Mutating a minibinder against an Apea-like HEPN domain

A tryptophan on one of the target's helices was the most distinctive residue of this site, with two tyrosines on another helix and a short glycine-containing loop at the edge. The target was an Apea-like HEPN domain-containing protein from the Terrabacteria group, possibly just one domain of it, and the binder was a 63-residue minibinder. All structures and outcomes here were model predictions, and experiments might show something different.

Target: MRVNSIQLYIDETKKCLANGNNLAALIVALTIPDICGKVLYPNDKTAERYKKWFDSYIGDYEQSSLEKEKPESERMPYMSGDVFYKLRCSMLHEGTDDISSKIQVDNFNLLFGKSGRLESKSIEPRIGYMPDGTIGVIEKVITWNINVYQLCEKILWSAEAFLKNECPDATKIPTIQIYPEIPSIFIVKK

Starting binder: MTLEELEALYRDLMANGTAAELDAGVELYKGELAKLKPFSPDWKAVHKMVFRLMDRSFIVKGQ

In silico complex, binder last:
């Protein structure tokens, strides 16, 4: 039987979260925008369609108005398609969550608590010797923590909203073939 | 509900809501969102409120 892969990935992510398989949940969830993006933007490159879908359903609502008023070079990262495409690639291809250098923060951490802060950002001054030999602020240490349950919940709800709002034709959604587990050789001999 | 009514309830939930009230609010606002034209200004405003209520629920649960 062929199954709608977007709904299948949503359901698998929910099962993983319910069972405490949080790494598997995150990995499956991070690939949902790949599938939704391909449905909506089939002619765009993989990174571009991921970011477009993620931003339209999630990222556009995560950046604060105060951050938008700053020069781009001064803005903190936020839950954008660019960030999570980088995390998705890092986890799938390199087996690591460390994207700090790719998103210009000093520390990037995934949190697995079922409650508490969705995300937290801190900027801490680092004290040291200036080039002229005096003591001062030599840099600012940026730490960003993201709660995995909340990230997954936002992705899951956004994928469900995508299916409702855009009602994509079932022929445009990728499918996965599910075979019965019963081997035909045992059925014949019994 | 009108947008004005949704904004007033939103402010009350954010200020005074228990975790249970915030979770019920998230479901209420998702239902109201489904009535709106996707990506219209009202849809975007309510969509943002859903995310903020979800965030607030997580914060309250961690206290």
């Amino acid at each position: 039987m062929r199954v709608n892969s977007i709904q299948l990935y949503i359901d698998e992510t929910k099962k993983c979260l319910a069972n405490g398989n949080n790494l598997a949940a995150l990995i499956v969830a991070l690939t949902i925008p790949d599938i939704c993006g391909k449905v909506l933007y089939p002619n765009d490159k993989t990174a571009e369609r991921y970011k477009k879908w993620f931003d339209s359903y999630i990222g556009d609502y995560e950046q604060s108005s105060l951050e938008k008023e700053k020069p781009e070079s001064e803005r903190m990262p936020y839950m954008s398609g660019d960030v999570f495409y980088k995390l998705r690639c890092s986890m799938l291809h390199e087996g690591t969550d460390d994207i700090s250098s790719k998103i210009q923060v000093d520390n990037f951490n995934l949190l697995f608590g079922k409650s508490g802060r969705l995300e937290s950002k801190s900027i801490e001054p680092r004290i040291g010797y200036m080039p002229d030999g005096t003591i001062g602020v030599i840099e600012k240490v940026i730490t960003w923590n993201i709660n995995v349950y909340q990230l997954c919940e936002k992705i899951l709800w956004s994928a469900e909203a995508f299916l409702k709002n855009e009602c994509p034709d079932a022929t445009k959604i990728p499918t996965i073939q599910i075979y019965p587990e019963i081997p035909s050789i045992f059925i014949v001999k019994k | 509900m009108t947008l004005e009514e949704l904004e007033a309830l939103y402010r009350d939930l954010m200020a005074n809501g228990t975790a249970a009230e915030l979770d019920a609010g998230v479901e209420l606002y998702k239902g109201e969102l489904a009535k709106l034209k996707p990506f219209s200004p009202d849809w975007k405003a309510v969509h943002k409120m859903v995310f903020r209520l979800m965030d607030r629920s997580f914060i309250v649960k961690g206290q």

The binder mainly used its third helix to cover that tryptophan, W157, along with the target's Y57, Y61 and K154. Each variant was made from the best design so far and compared with it. Mutations always refer to the binder.

The first variant was M54E+D55P. M54 had rested against target E153 and K154, while D55 made a salt bridge to K154 and a hydrogen bond to Q150, close to the like-charged E62. As a result of the pair, predicted affinity fell sharply, and no reliable complex emerged. Proline probably disrupted the helix, and a glutamate beside target E153 could have added repulsion.

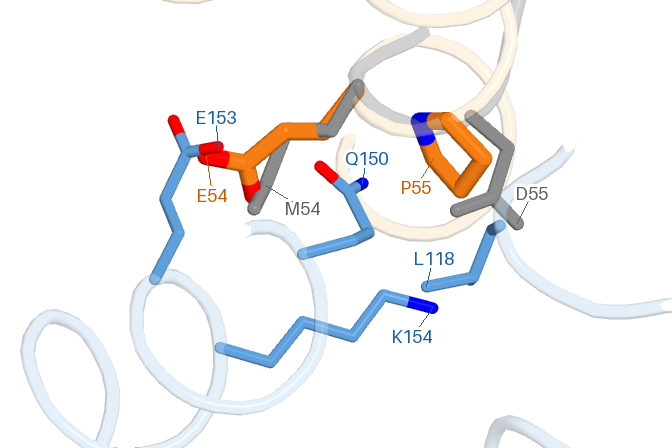
M54E+D55P laid onto the earlier pose near target Q150, E153 and K154, with old side chains gray, new ones orange and target residues blue. Throughout, dashed lines are the polar contacts of just the one model drawn; the discussion ignores those that don't recur across predictions.

Next came F39Y+D55L, changing a loop phenylalanine that lay against target S56 and Y57, plus the same aspartate. Following these mutations, the target was predicted to be bound far more weakly. The binder could not be placed with confidence. Leucine cannot form the salt bridge to target K154, although the new tyrosine may also have contributed.

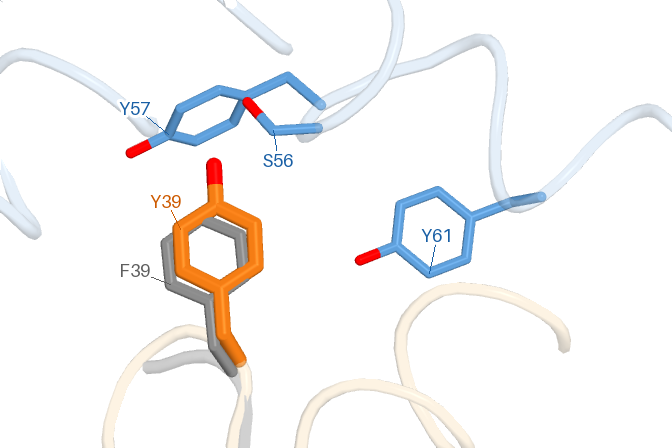
F39Y laid onto the earlier pose beside target S56, Y57 and Y61.

W43Y replaced a third-helix tryptophan that leaned on target Y57. Tighter binding was computed, and this became the best design so far. Y43 hydrogen-bonded to target N165, and binder H47 gained a hydrogen bond to target Y61, while D55 lost its bond to target Q150. The tyrosine hydroxyl plausibly helped in this setting by reaching a polar partner.

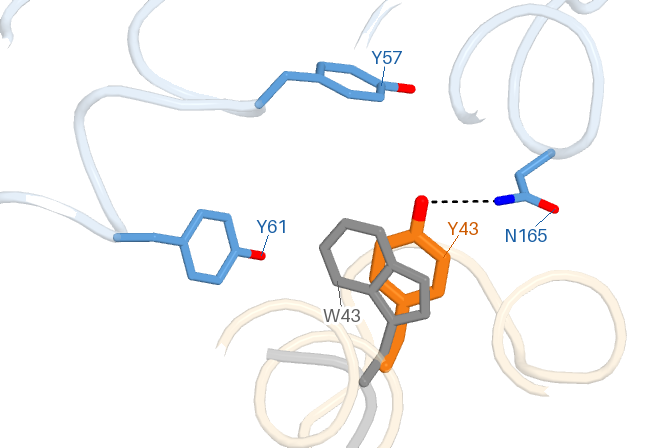
W43Y with target Y57, Y61 and N165.

F39A+D55V changed the ring against target S56 and Y57 and the aspartate paired with target K154. With both mutations, the complex was expected to be much less stable, and its arrangement was uncertain. Alanine offers little surface, while valine is uncharged and a poor helix former, so either could have been responsible.

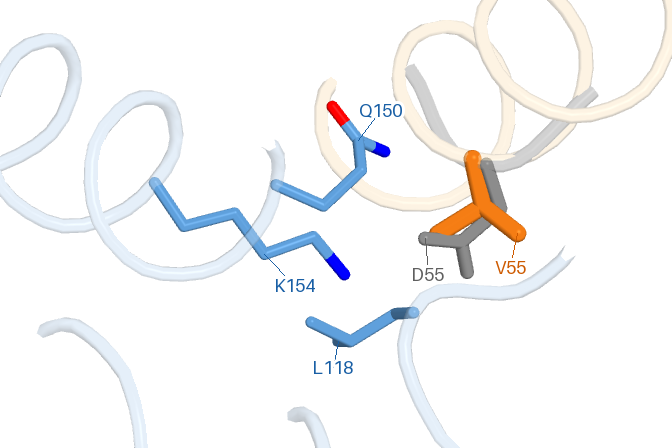
D55V laid onto the earlier pose near target L118, Q150 and K154.

In A34G+F58I, the second-helix alanine had only grazed target K164 and N165. F58 had spread across the target's K114 to R117 loop, N147, Y149 and Q150, with a backbone-to-backbone hydrogen bond to G116. Incorporating the pair greatly reduced predicted affinity. G34 still brushed target N165, but I58 met only G116 and Q150 and lacked the hydrogen bond. Binder M54 also lost a backbone hydrogen bond to target Q150. Glycine may have loosened its helix as well.

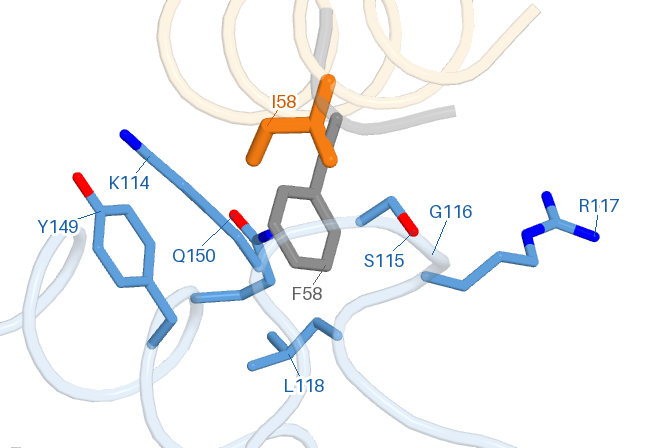
F58I beside the target's K114 to L118 loop, Y149 and Q150.

F58I was then tried alone, replacing the same ring along the target loop. Judged against the best design so far, it diminished predicted binding, though less than the pair had. I58 touched only target Q150, and the same two hydrogen bonds were missing. Its branching next to the backbone may have suited this helix position poorly, and the comparison suggested that A34G had carried its own cost.

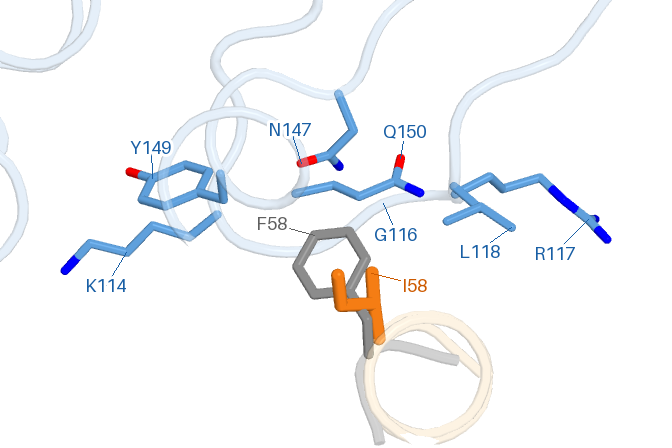
F58I with target K114, G116, R117, N147, Y149 and Q150.

F39Y+F51Y added a hydroxyl to each of two rings, F39 against target S56 and Y57, and F51 among target I58, Y61, K154 and W157. As a result, modelled affinity dropped steeply, with no dependable binding geometry. Burying a hydroxyl at 51 could be costly, but F39Y had also appeared in an earlier large loss.

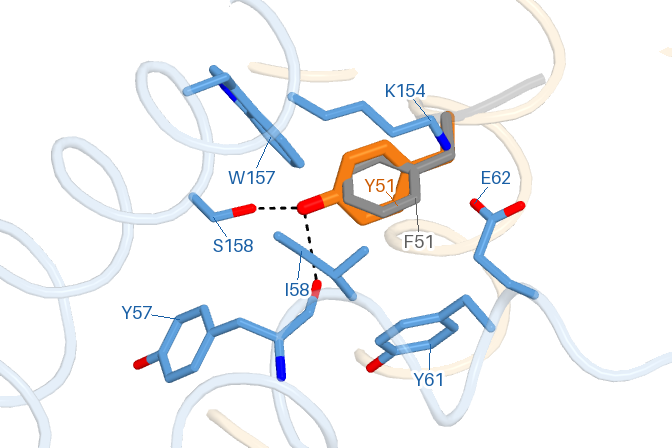
F51Y among target I58, Y61, K154 and W157.

H47R+F58Q changed the ring along the target loop and a histidine that sat against target Y57, Y61 and W157, hydrogen-bonding to Y61 and the Y57 backbone. Following the pair, the target was predicted to be bound better, and both mutations were carried forward. R47 kept the aromatic neighbours and the backbone bond, and exchanged the Y61 bond for one to target S158. Q58 kept the backbone bond to target G116 and touched Q150. Binder I59 reached target R117, while M54 lost its bond to target Q150. Arginine can lie along rings while donating hydrogen bonds, which may have helped, but neither mutation was tested alone.

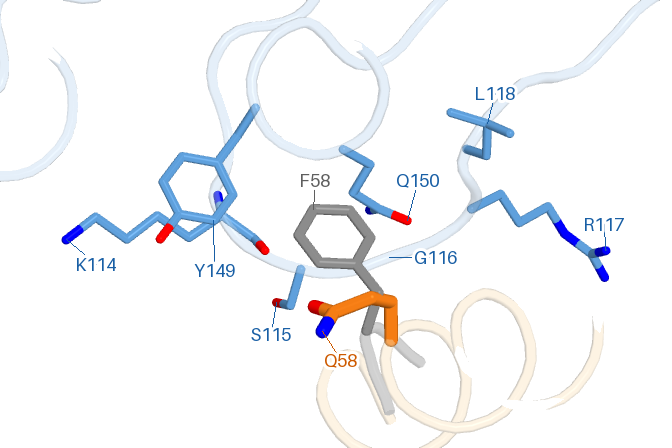
F58Q beside the target's K114 to L118 loop and Q150.

R47L replaced that arginine, with its aromatic contacts and its bonds to target S158 and the Y57 backbone. Much weaker binding was computed, and no convincing complex formed. Histidine and arginine can both donate side-chain hydrogen bonds and leucine cannot, so hydrophobic contact alone was apparently insufficient.

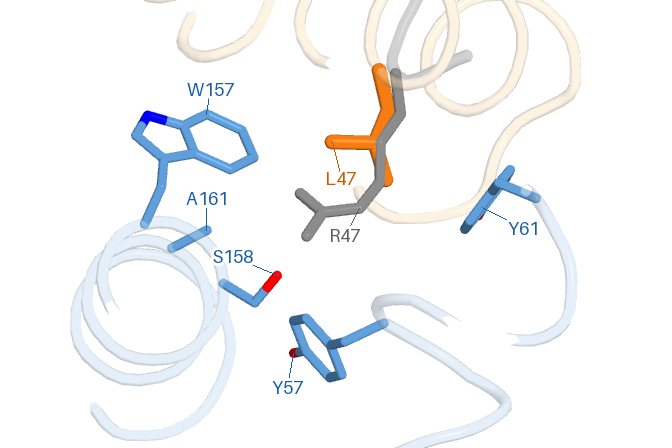
R47L among target Y57, Y61, W157 and S158.

Y43R+F51N changed a tyrosine that by now only skimmed target Y57 and Y61, and the phenylalanine nestled among target Y57, I58, Y61, K154 and W157. With these mutations, the complex was expected to be far less stable, and the binder's position was unresolved. A small polar asparagine seemed a poor filler for that largely hydrophobic pocket, though the arginine's share was unknown.

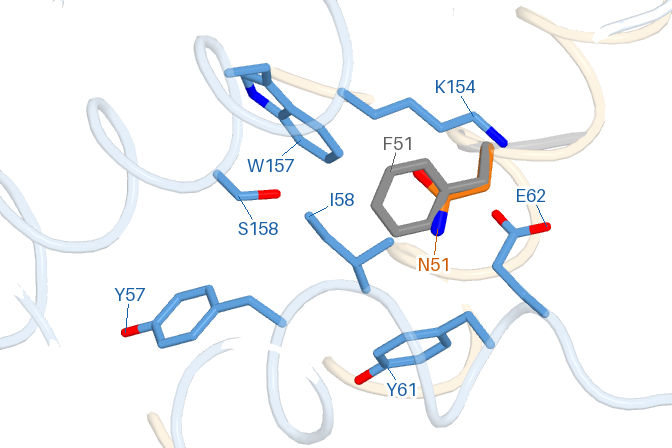
F51N laid onto the earlier pose among target I58, Y61, K154 and W157.

Y43W+R56Q restored the original tryptophan in place of that lightly engaged tyrosine and changed an arginine with no lasting target contact. Incorporating them boosted predicted affinity, giving a new best design so far. W43 lay against target Y57 and E166, while Q56 made no consistent contact. In this design binder R47 also formed a salt bridge to target E166. Since the opposite swap at 43 had helped earlier, either the preferred ring depended on its neighbours or R56Q supplied the gain indirectly.

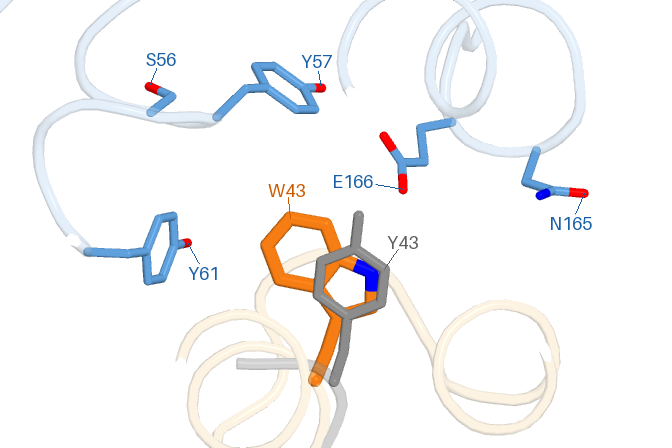
Y43W with target Y57, Y61, N165 and E166.

K30Y replaced a second-helix lysine lying against target W157. Judged against the best design so far, it greatly diminished predicted binding. Y30 touched target A161 instead. Binder L33 and R47 lost contact with target W157, although M54 gained it, and R47 lost its bond to target S158. The bulky ring probably shifted how the binder sat around the tryptophan.

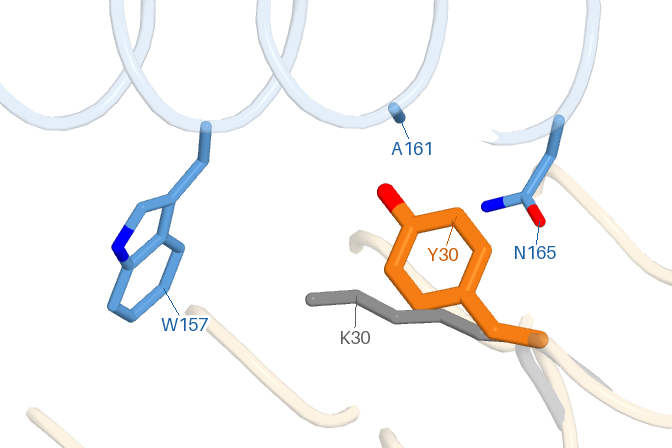
K30Y near target W157, A161 and N165, with the old binder laid onto the new pose.

F51Q changed only the ring enclosed by target I58, Y61, K154 and W157. As a result, predicted affinity decreased heavily, and no trustworthy pose remained. This isolated position 51, suggesting that a flexible amide could not replace a flat nonpolar ring there.

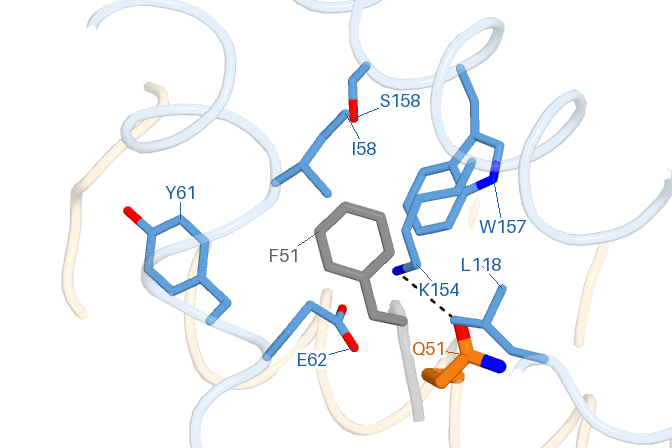
F51Q among target I58, Y61, K154 and W157.

R47V+F51I changed the same ring and the arginine bonded to target S158, E166 and the Y57 backbone. Following these mutations, the target was predicted to be bound far less well, without a well-defined complex. Valine cannot make those polar contacts, and both replacements were probably too short for the space between target Y61 and W157.

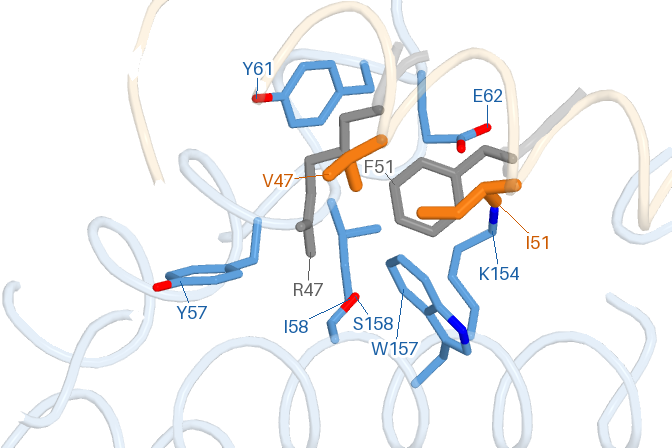
R47V+F51I with target Y57, Y61, K154, W157 and S158.

In V50F+G62Y, the valine had touched target W157, and the glycine near the binder's end had just brushed target S115 and G116. Far weaker binding was computed. F50 still met target W157 and Y62 reached target S115, but binder M54 lost contact with target K154, and Q58 lost its bond to target G116. Added bulk at either position may have levered the helix away.

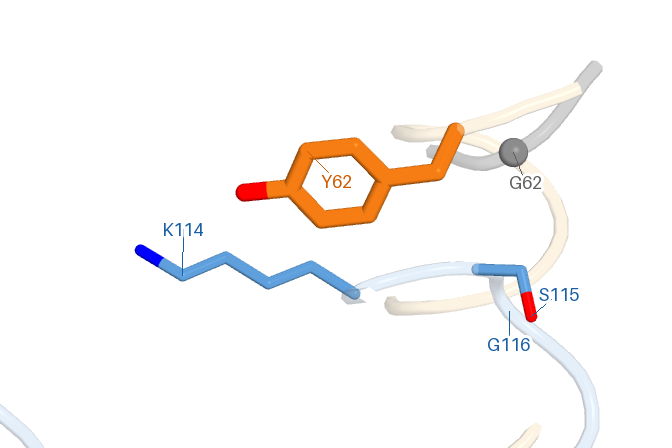
G62Y beside target K114, S115 and G116.

F51V+G62Q changed the ring between target Y61 and W157 and that glycine beside target S115 and G116. With the pair, the complex was expected to be much less stable, and no credible placement was found. Valine likely underfilled the pocket, while the glutamine's effect could not be separated.

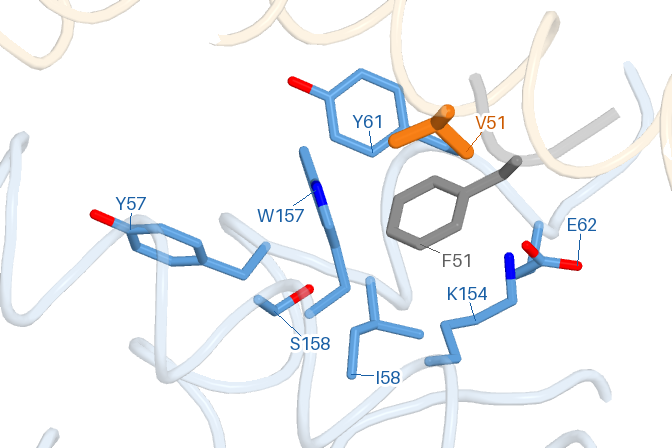
F51V among target I58, Y61, K154 and W157.

F39L+Q58L replaced the ring on target S56 and Y57 and the glutamine that touched target Q150 and bonded through its backbone to G116. Incorporating them left predicted affinity about the same, and they were not kept. L39 retained target Y57 and L58 retained Q150, without the G116 bond. Binder F51 gained contact with target E62. Binder R52 lost its salt bridge to E62 and its hydrogen bond to the Y61 backbone, but also left the like-charged target K154. These changes may have offset one another.

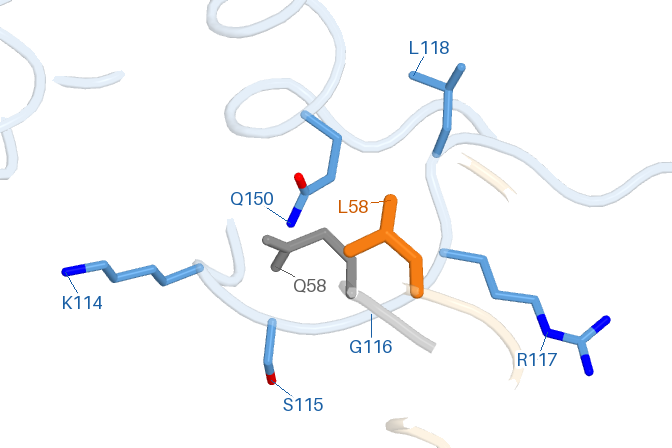
Q58L beside the target's K114 to L118 loop and Q150.

F51L+Q58M changed the same glutamine and the ring among target I58, Y61, K154 and W157. Judged against the best design so far, the pair weakened predicted binding. L51 kept those partners except I58, while M58 kept Q150 and the G116 bond and added target K114 and S115. Binder F39, M54 and D55 picked up target E166, W157 and L118 respectively, but R47 lost its salt bridge to E166. Leucine may have filled the pocket only partly, and the added contacts did not compensate.

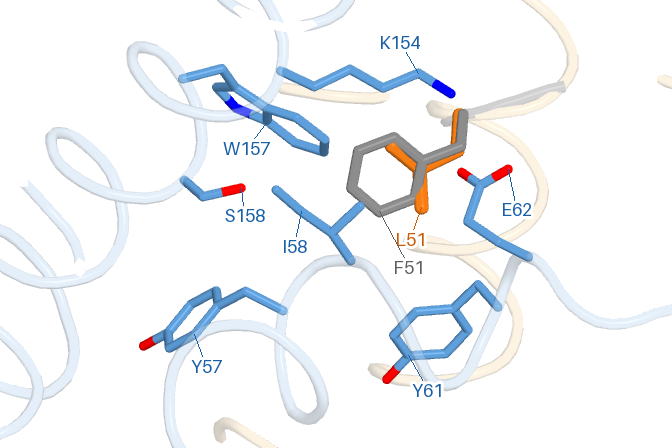
F51L among target I58, Y61, K154 and W157.

The best design overall came from the Y43W+R56Q variant and differed from the start by H47R+R56Q+F58Q. Its predicted binding was far better than the starting design's, with a confidently modelled interface.

Final binder: MTLEELEALYRDLMANGTAAELDAGVELYKGELAKLKPFSPDWKAVRKMVFRLMDQSQIVKGQ

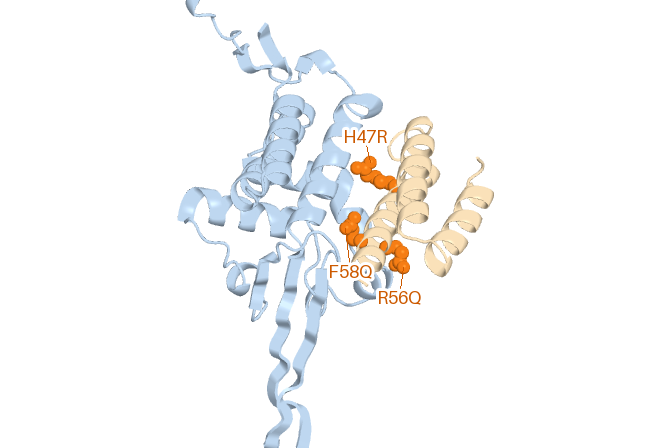
The final complex, with the target pale blue, the binder pale orange and side chains that differ from the start as orange spheres.

For this target, the predictions favored a helix laid across its Y57, Y61 and W157. Binder position 51 did best with phenylalanine, and every variant replacing it fared worse. Position 47 favored a hydrogen-bond donor that could lie along those rings, with arginine also reaching target S158 and E166, whereas leucine did badly. Binder K30, L33 and V50 lined target W157, and aromatic replacements at 30 or 50 featured in large predicted losses.

Toward the edges, the predictions supported tryptophan or tyrosine at binder 43, and a sizeable nonpolar residue at 39 against target Y57. They favored keeping binder D55 opposite target K154, although it was never mutated alone. Position 58 accepted glutamine or leucine beside target Q150 in paired mutations, but isoleucine was unfavorable. The main things to avoid were polar or small residues at 51, purely hydrophobic ones at 47, and probably proline or glycine substitutions within the helices.